# Designing a minibinder for a Microbacteriaceae exonuclease domain-containing protein

Target sequence: MSLDFVAIDFETANQKRASVIQVGVAKYKGGVMVKSSSRFITPPSQYGRFDQRCIDVHGITPDMIVGALEWPAILERLKIYTNGGQLPLVAHNASVERSCITQASEATKVVAPDFKYFCTLKMARKAFPAEPTHSLNKLTVSLGLPDFDHHDAGADAQASGDMLMHIARTAGATTFDQLAHGWMAPPKGR

Starting binder: DLDDIVGFDAAAYAGMSLRERYRYLAALLRRAGNYEDPDSELARYMRRQRDLVRELYRAVRSQ

Here is the predicted structure of the unmutated complex.
């Protein structure tokens, strides 16, 4: 199978995973990015409190997201991007994105597709064990990959997809089966 | 001109107070902060405006 996937990243208003306020996606076909997007989200009402520490990191304030789409509408867009949930989601530390999707869906009483999640952090630790850190921004610099704007969900999503493609090219891999270490285990009770 | 595309009035902005500048940029990002292609000049421009909002928000909050 060629590498077809959607790289994804979230920014959140606070440390609760359901407090999603921005999503970035980058769609890859045959290992080439063909489409990308970044959108603000109105978090579920019970998760709408902004933590200043989070604002200090990503620069998204409450006034910026007034009138943004809510999670159910964002999830419908994500279903379109992922061919009805058939494309895997790729993220750098994908357990965070899985928790964001799961908890935002629970908070808004919608059902997400049973996505498969591929973690580039897991893969990077295996592929580059000598690197002192495997955070996306530092590893991107260390490997000479294109720089990106940190803590913007669209830019982070694309950087994660590009990281997967770099790992794949370095390993001579053309399929996810050849990169199987990156798969996240299914959630318990699946 | 990216200022014209997003509706940024540099002359008006230059005369604004700190709090007025924050409100102005937050409203700009509310209108135009969603984007396709994170590498586009427009996306980079809007992220630069977000960086300014971050600094202004800190400054306004600390008063």
């Amino acid at each position: 199978m060629s590498l077809d996937f959607v790289a994804i990243d979230f920014e959140t208003a606070n440390q609760k995973r359901a407090s999603v306020i921005q999503v970035g996606v980058a769609k890859y076909k045959g290992g080439v990015m063909v489409k990308s997007s970044s959108r603000f989200i109105t978090p579920p009402s019970q998760y709408g409190r902004f933590d200043q520490r989070c604002i200090d990191v990503h620069g998204i304030t409450p006034d910026m997201i007034v009138g943004a789409l809510e999670w159910p509408a964002i999830l419908e867009r994500l279903k379109i991007y992922t061919n009805g949930g058939q494309l895997p989601l790729v993220a750098h530390n994908a357990s965070v994105e899985r928790s964001c999707i799961t908890q935002a869906s629970e908070a808004t009483k919608v059902v997400a597709p049973d996505f498969k999640y591929f973690c580039t952090l897991k893969m990077a630790r295996k592929a580059f064990p000598a690197e002192p850190t495997h955070s996306l921004n530092k590893l991107t610099v260390s490997l000479g990959l294109p720089d990106f704007d940190h803590h913007d969900a669209g830019a982070d999503a694309q950087a994660s997809g590009d990281m997967l493609m770099h790992i794949a090219r370095t390993a001579g891999a053309t399929t996810f089966d050849q990169l199987a270490h990156g798969w996240m285990a299914p959630p318990k009770g699946r | 001109d990216l200022d014209d595309i997003v509706g940024f009035d540099a002359a008006a902005y230059a005369g604004m107070s700190l709090r007025e500048r924050y409100r102005y940029l937050a409203a700009l990002l509310r209108r135009a902060g969603n984007y396709e292609d994170p590498d586009s000049e427009l996306a980079r421009y809007m992220r630069r405006q977000r960086d300014l909002v971050r600094e202004l928000y800190r400054a306004v909050r600390s008063q």

Every structure and binding effect here is computed, not measured.

## Helix 4 and the loop before it

Q: Binder D39 hydrogen-bonds to target Q158, while binder R50 reaches the target's H58 and H151 backbones and salt-bridges its D152. With D39E/R50G, is predicted binding tightened or loosened?

A: Greatly loosened, with no reliable pose. Glycine cannot replace arginine's reach or charge, a likely cause, though D39E may contribute.

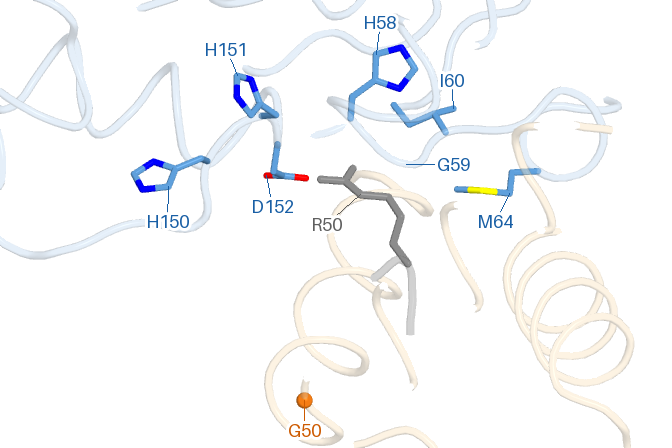
R50G overlaid on the earlier pose near target H58, H151 and D152, with old side chains gray, new ones orange and target residues blue. Here and below, any dashes link polar atoms that lie close in one sampled model; the description keeps to bonds found in a majority of the models.

Q: Binder M46 and Q49 make no lasting target contact. Is M46Y/Q49H predicted to outperform the running best?

A: Yes, and it becomes the running best. Y46 packs against target F40, M64 and D152, while H49 stays unengaged. The ring probably covers partly hydrophobic surface that methionine left unused, though neither replacement is tested alone.

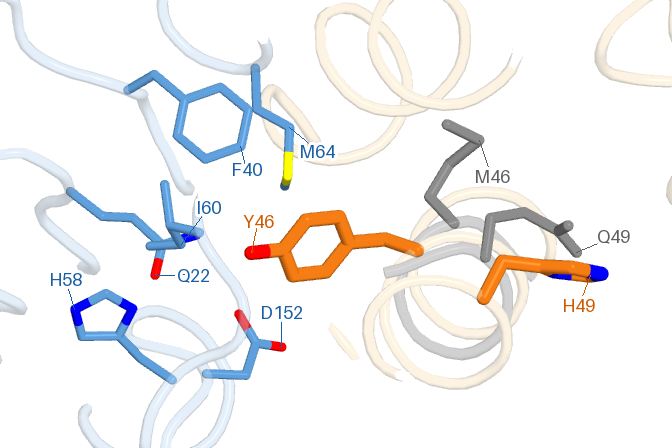
M46Y/Q49H with target F40, M64 and D152.

Q: Binder R50 bonds to the target's H151 backbone, and binder R54 lies against target I55, D56 and G59. Does R50Y/R54A impair modelled binding?

A: Yes, severely, and no convincing pose emerges. Removing two flexible, positive side chains plausibly suits this acidic surface poorly.

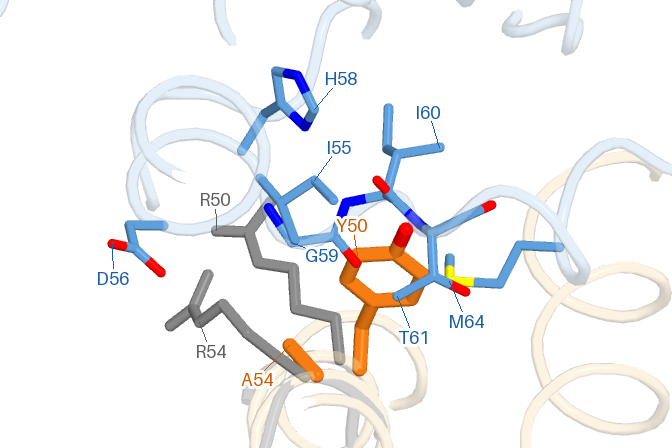
R50Y/R54A overlaid on the earlier pose near target D56, H58 and G59.

Q: Binder G33 bonds through its backbone to target S38, and binder P38 rests on target Q158. Does G33S/P38Y render the binder less effective in the prediction?

A: Yes, much less. S33 touches target F40, Y38 finds no stable partner, and binder E36 loses its backbone bond to target S36. Glycine and proline have unusual backbone preferences, so replacing them may reshape the loop.

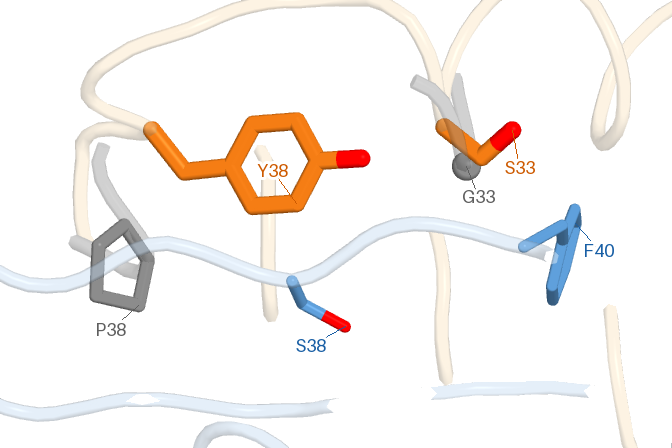
G33S/P38Y near target S38 and F40, with the old binder overlaid on the new pose.

Q: Binder Y46 covers target F40, M64 and D152, and binder R54 bonds to the target's D56 backbone. What is the expected affinity change for Y46H/R54Y?

A: A large decrease, without a dependable pose. The smaller, more polar histidine may cover that patch poorly, or tyrosine may fit badly at 54.

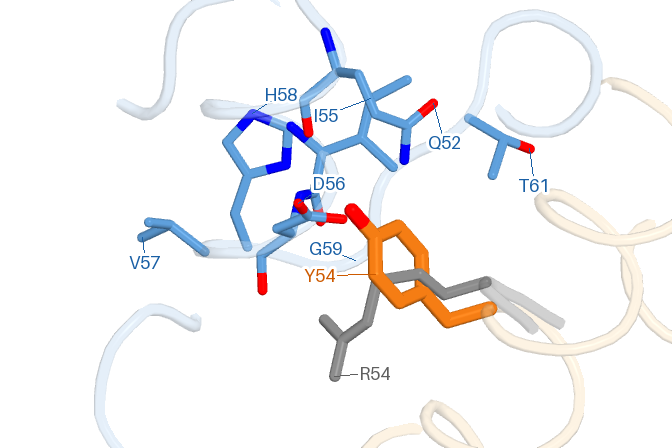
R54Y overlaid on the earlier pose near target I55, D56 and G59.

## Helix 3 and the target's I55–V66 stretch

Q: Binder Y22 hydrogen-bonds to target T61 and D63, and binder A26 touches that same aspartate. With Y22F/A26M, does modelled binding tighten or loosen?

A: It loosens sharply, leaving the pose uncertain. Phenylalanine lacks the hydroxyl for those bonds, and methionine may crowd a close contact.

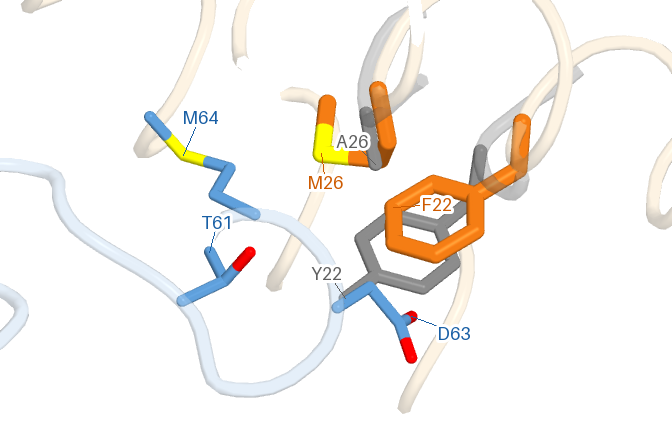
Y22F/A26M with target T61, D63 and M64.

Q: Binder A26 sits against target D63, and binder R54 against target I55, D56 and G59. Would A26Q/R54A be expected to outperform the running best?

A: No, it falls far short, with no trustworthy pose. Both ingredients echo earlier losses, a larger residue at 26 and alanine at 54, but their effects cannot be separated.

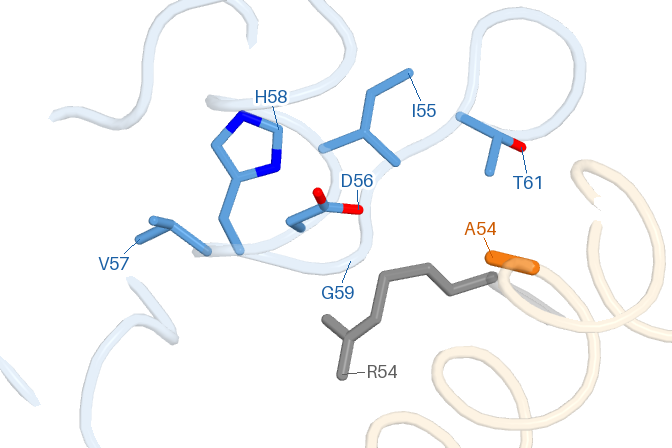
R54A overlaid on the earlier pose near target I55, D56 and G59.

## The loop and the helices around it

Q: Binder D37 only grazes target S36, and binder Y45 has no regular partner. Does D37G/Y45F impair predicted binding?

A: No, it improves binding, and both replacements are carried forward. G37 forms a backbone-to-backbone hydrogen bond with target S36 as binder E36 gives up its own. Binder P38 gains target M33, and binder Y46 bonds to target Q22. Glycine's flexibility may help the loop settle along the target strand, although F45, still out of contact, could act indirectly.

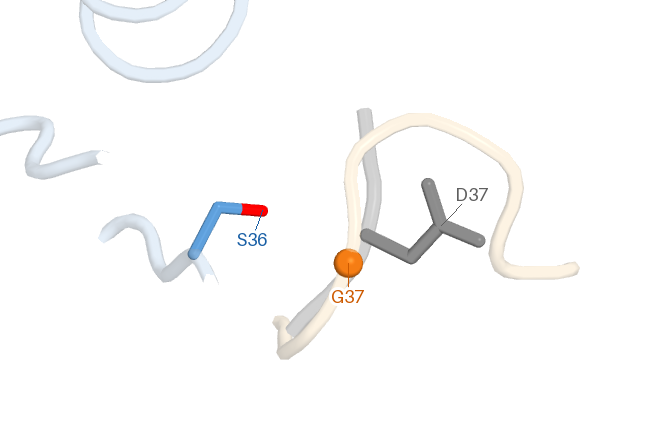
D37G with target S36.

Q: Binder R30 bonds to the target's D63 backbone and touches its M64 and V66, while binder R54 lies on target D56 and G59. Does R30A/R54H make the modelled binder less effective?

A: No, about equally effective, so the running best stays. A30 keeps only target M64, while H54 touches target I55 and hydrogen-bonds to target D56. Neither arginine appears indispensable, though a gain could mask a loss.

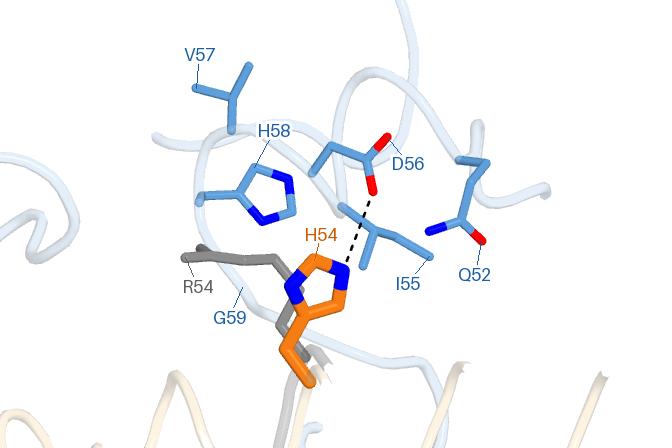
R54H with target I55, D56 and G59.

Q: Binder V53 brushes target T61 and M64, and binder R54 meets target D56 and G59. How is affinity expected to change with V53I/R54E?

A: It drops steeply, and no pose is well supported. Glutamate may be repelled by target D56, and isoleucine may be too bulky at 53.

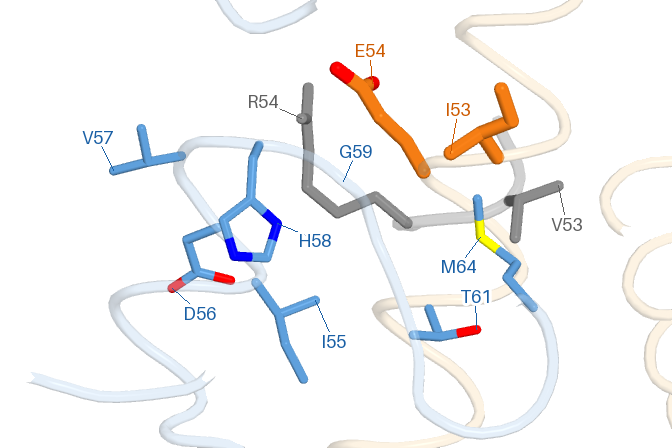
V53I/R54E overlaid on the earlier pose near target D56, T61 and M64.

Q: Binder R47 touches target D149 and salt-bridges target D152, while binder Y57 covers target I55, T61 and P62. Does R47I/Y57P tighten or loosen computed binding?

A: It loosens it greatly, with no clear pose. Isoleucine cannot form the salt bridge, and proline removes the ring and probably disrupts helix 4.

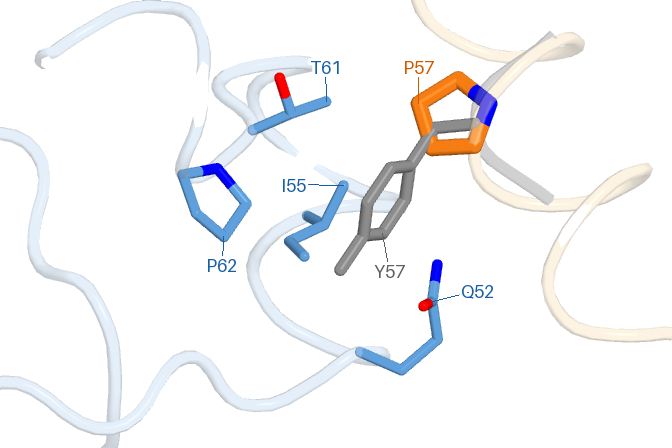
Y57P overlaid on the earlier pose near target I55, T61 and P62.

Q: Binder L2, A10 and E41 have no sustained target contacts, and binder V53 skims target T61 and M64. Is L2P/A10E/E41P/V53A predicted to beat the running best?

A: Yes, and all four replacements are kept. A53 just reaches target T61, and the others remain out of contact, so contacts do not explain the gain. An effect on the binder's own fold is possible.

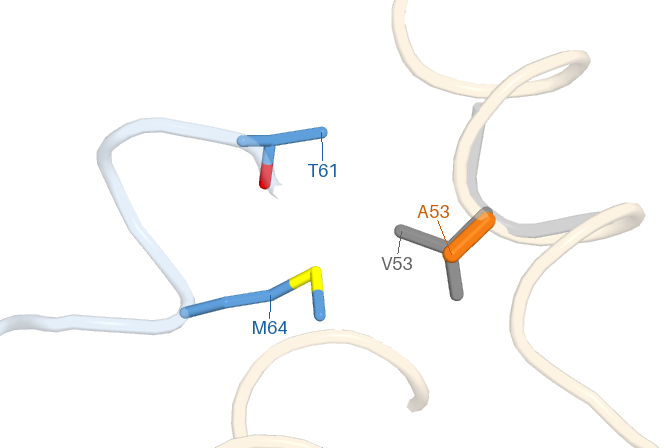
V53A with target T61 and M64.

## The tyrosines and the loop's turn

Q: Binder Y22 hydrogen-bonds to target T61 and D63. Binder Y35 bonds to target D152 and, through its backbone, to target S37, S38 and R39. Is Y22F/Y35F expected to impair binding?

A: Yes, heavily, and the pose becomes unreliable. Only two hydroxyls are removed, suggesting that at least one is important for hydrogen bonding to the target.

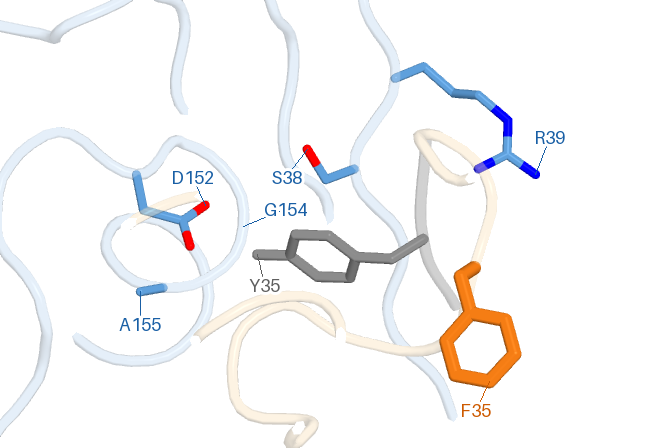
Y35F overlaid on the earlier pose near target S38 and D152.

Q: Binder P38 rests on target M33 and Q158, and binder R54 on target D56 and G59. Does P38V/R54E leave the binder less effective, as modelled?

A: Yes, far less, with no credible pose. Charge repulsion at 54 is again plausible, but so is the loss of proline's constraint on the loop.

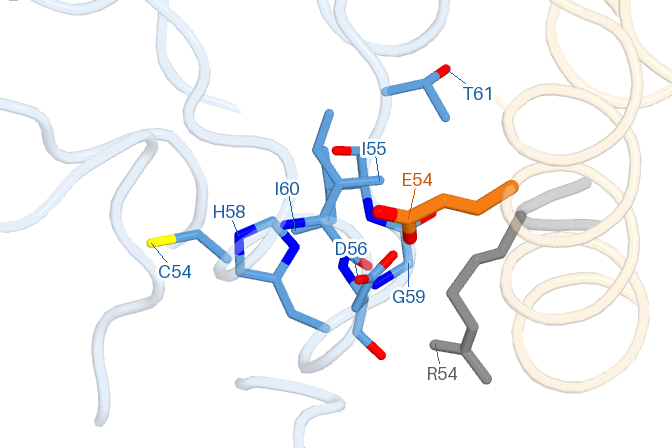
R54E overlaid on the earlier pose near target D56 and G59.

Q: Binder P38 contacts target M33 and Q158, and binder Y57 contacts target I55, T61 and P62. What affinity change is predicted for P38L/Y57H?

A: A large decrease. The binder shifts, neither new residue holds a contact, and binder Y22 loses its bond to target D63. The original rings may help anchor separate edges of the interface.

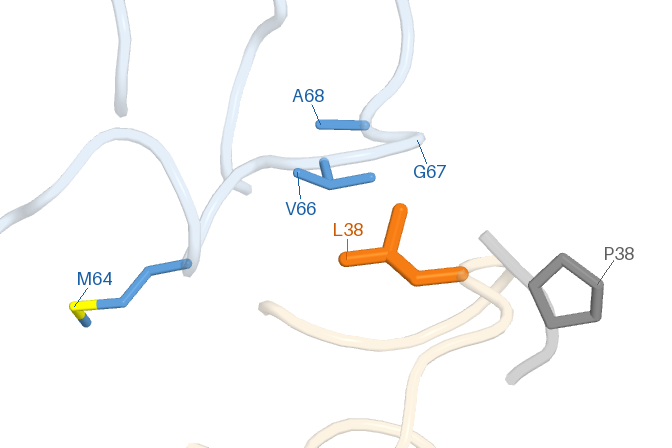
P38L near target M64, V66 and G67, with the old binder overlaid on the new pose.

Q: Binder R30, G33, P38 and Y57 touch target residues including M64, S38, M33 and I55, respectively. With R30L/G33I/P38H/Y57N, is modelled binding tighter or looser?

A: Much looser, and no pose can be trusted. Since position 30 tolerated alanine earlier, the altered loop and missing tyrosine are likelier suspects, though none is isolated.

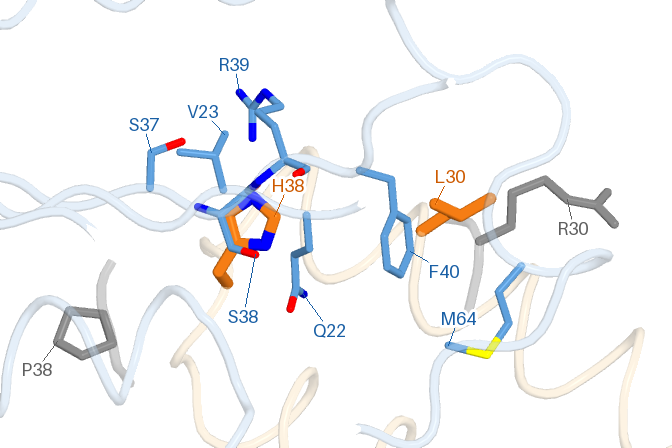
R30L and P38H overlaid on the earlier pose near target S38, F40 and M64.

Q: Binder G37 pairs with the target's S36 backbone, while binder Y46 bonds to target Q22 and covers target F40, M64 and D152. Is G37A/Y46V expected to outperform the running best?

A: No, it does far worse. A37 merely grazes target S36, V46 loses its hold, and binder G33 and Y35 each lose a backbone bond to the target. Valine is probably too short, and alanine may restrict the loop.

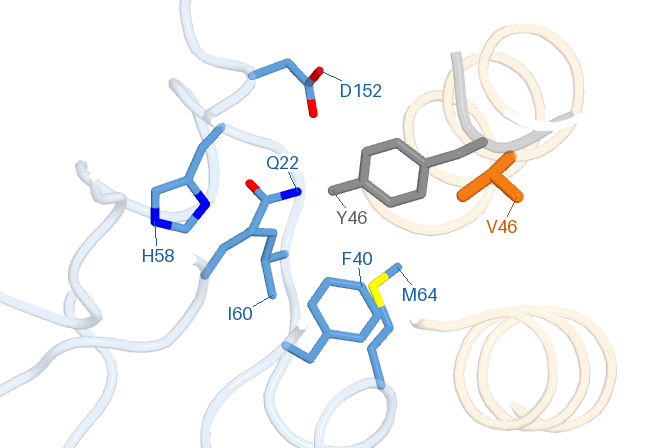
Y46V with target Q22, F40, M64 and D152.

## What this target wants from a binder

The overall best design carries L2P/A10E/D37G/E41P/Y45F/M46Y/Q49H/V53A. It is predicted to bind far better than the starting binder, with a confidently modelled interface.

Final binder: DPDDIVGFDEAAYAGMSLRERYRYLAALLRRAGNYEGPDSPLARFYRRHRDLARELYRAVRSQ

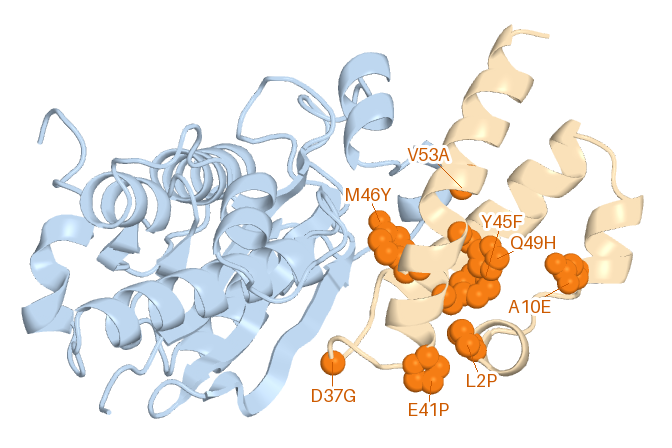
The final complex, with the target pale blue, the binder pale orange and side chains that differ from the start as orange spheres.

Every step combined replacements, so preferences at single positions are inferences. The predictions favor a binder loop that hydrogen-bonds along the target's S36–F40 stretch, with glycine at 33 and 37 and proline at 38.

They also favor four binder tyrosines. Y22 bonds to target T61 and D63, and Y35 to target D152. Y46 covers target F40 and M64 while bonding to target Q22, and Y57 lies across target I55, T61 and P62.

Long, positive side chains suit binder positions 47 and 50, near target D149–D152, while position 54 accepts arginine or histidine beside target D56. Position 30 appears more forgiving, and small residues suit 26 and 53.

The predictions argue against removing the hydroxyls at binder positions 22 and 35, shrinking the rings at 46 and 57, replacing the loop's glycines or proline, putting proline at 57, or placing a negative charge at 54.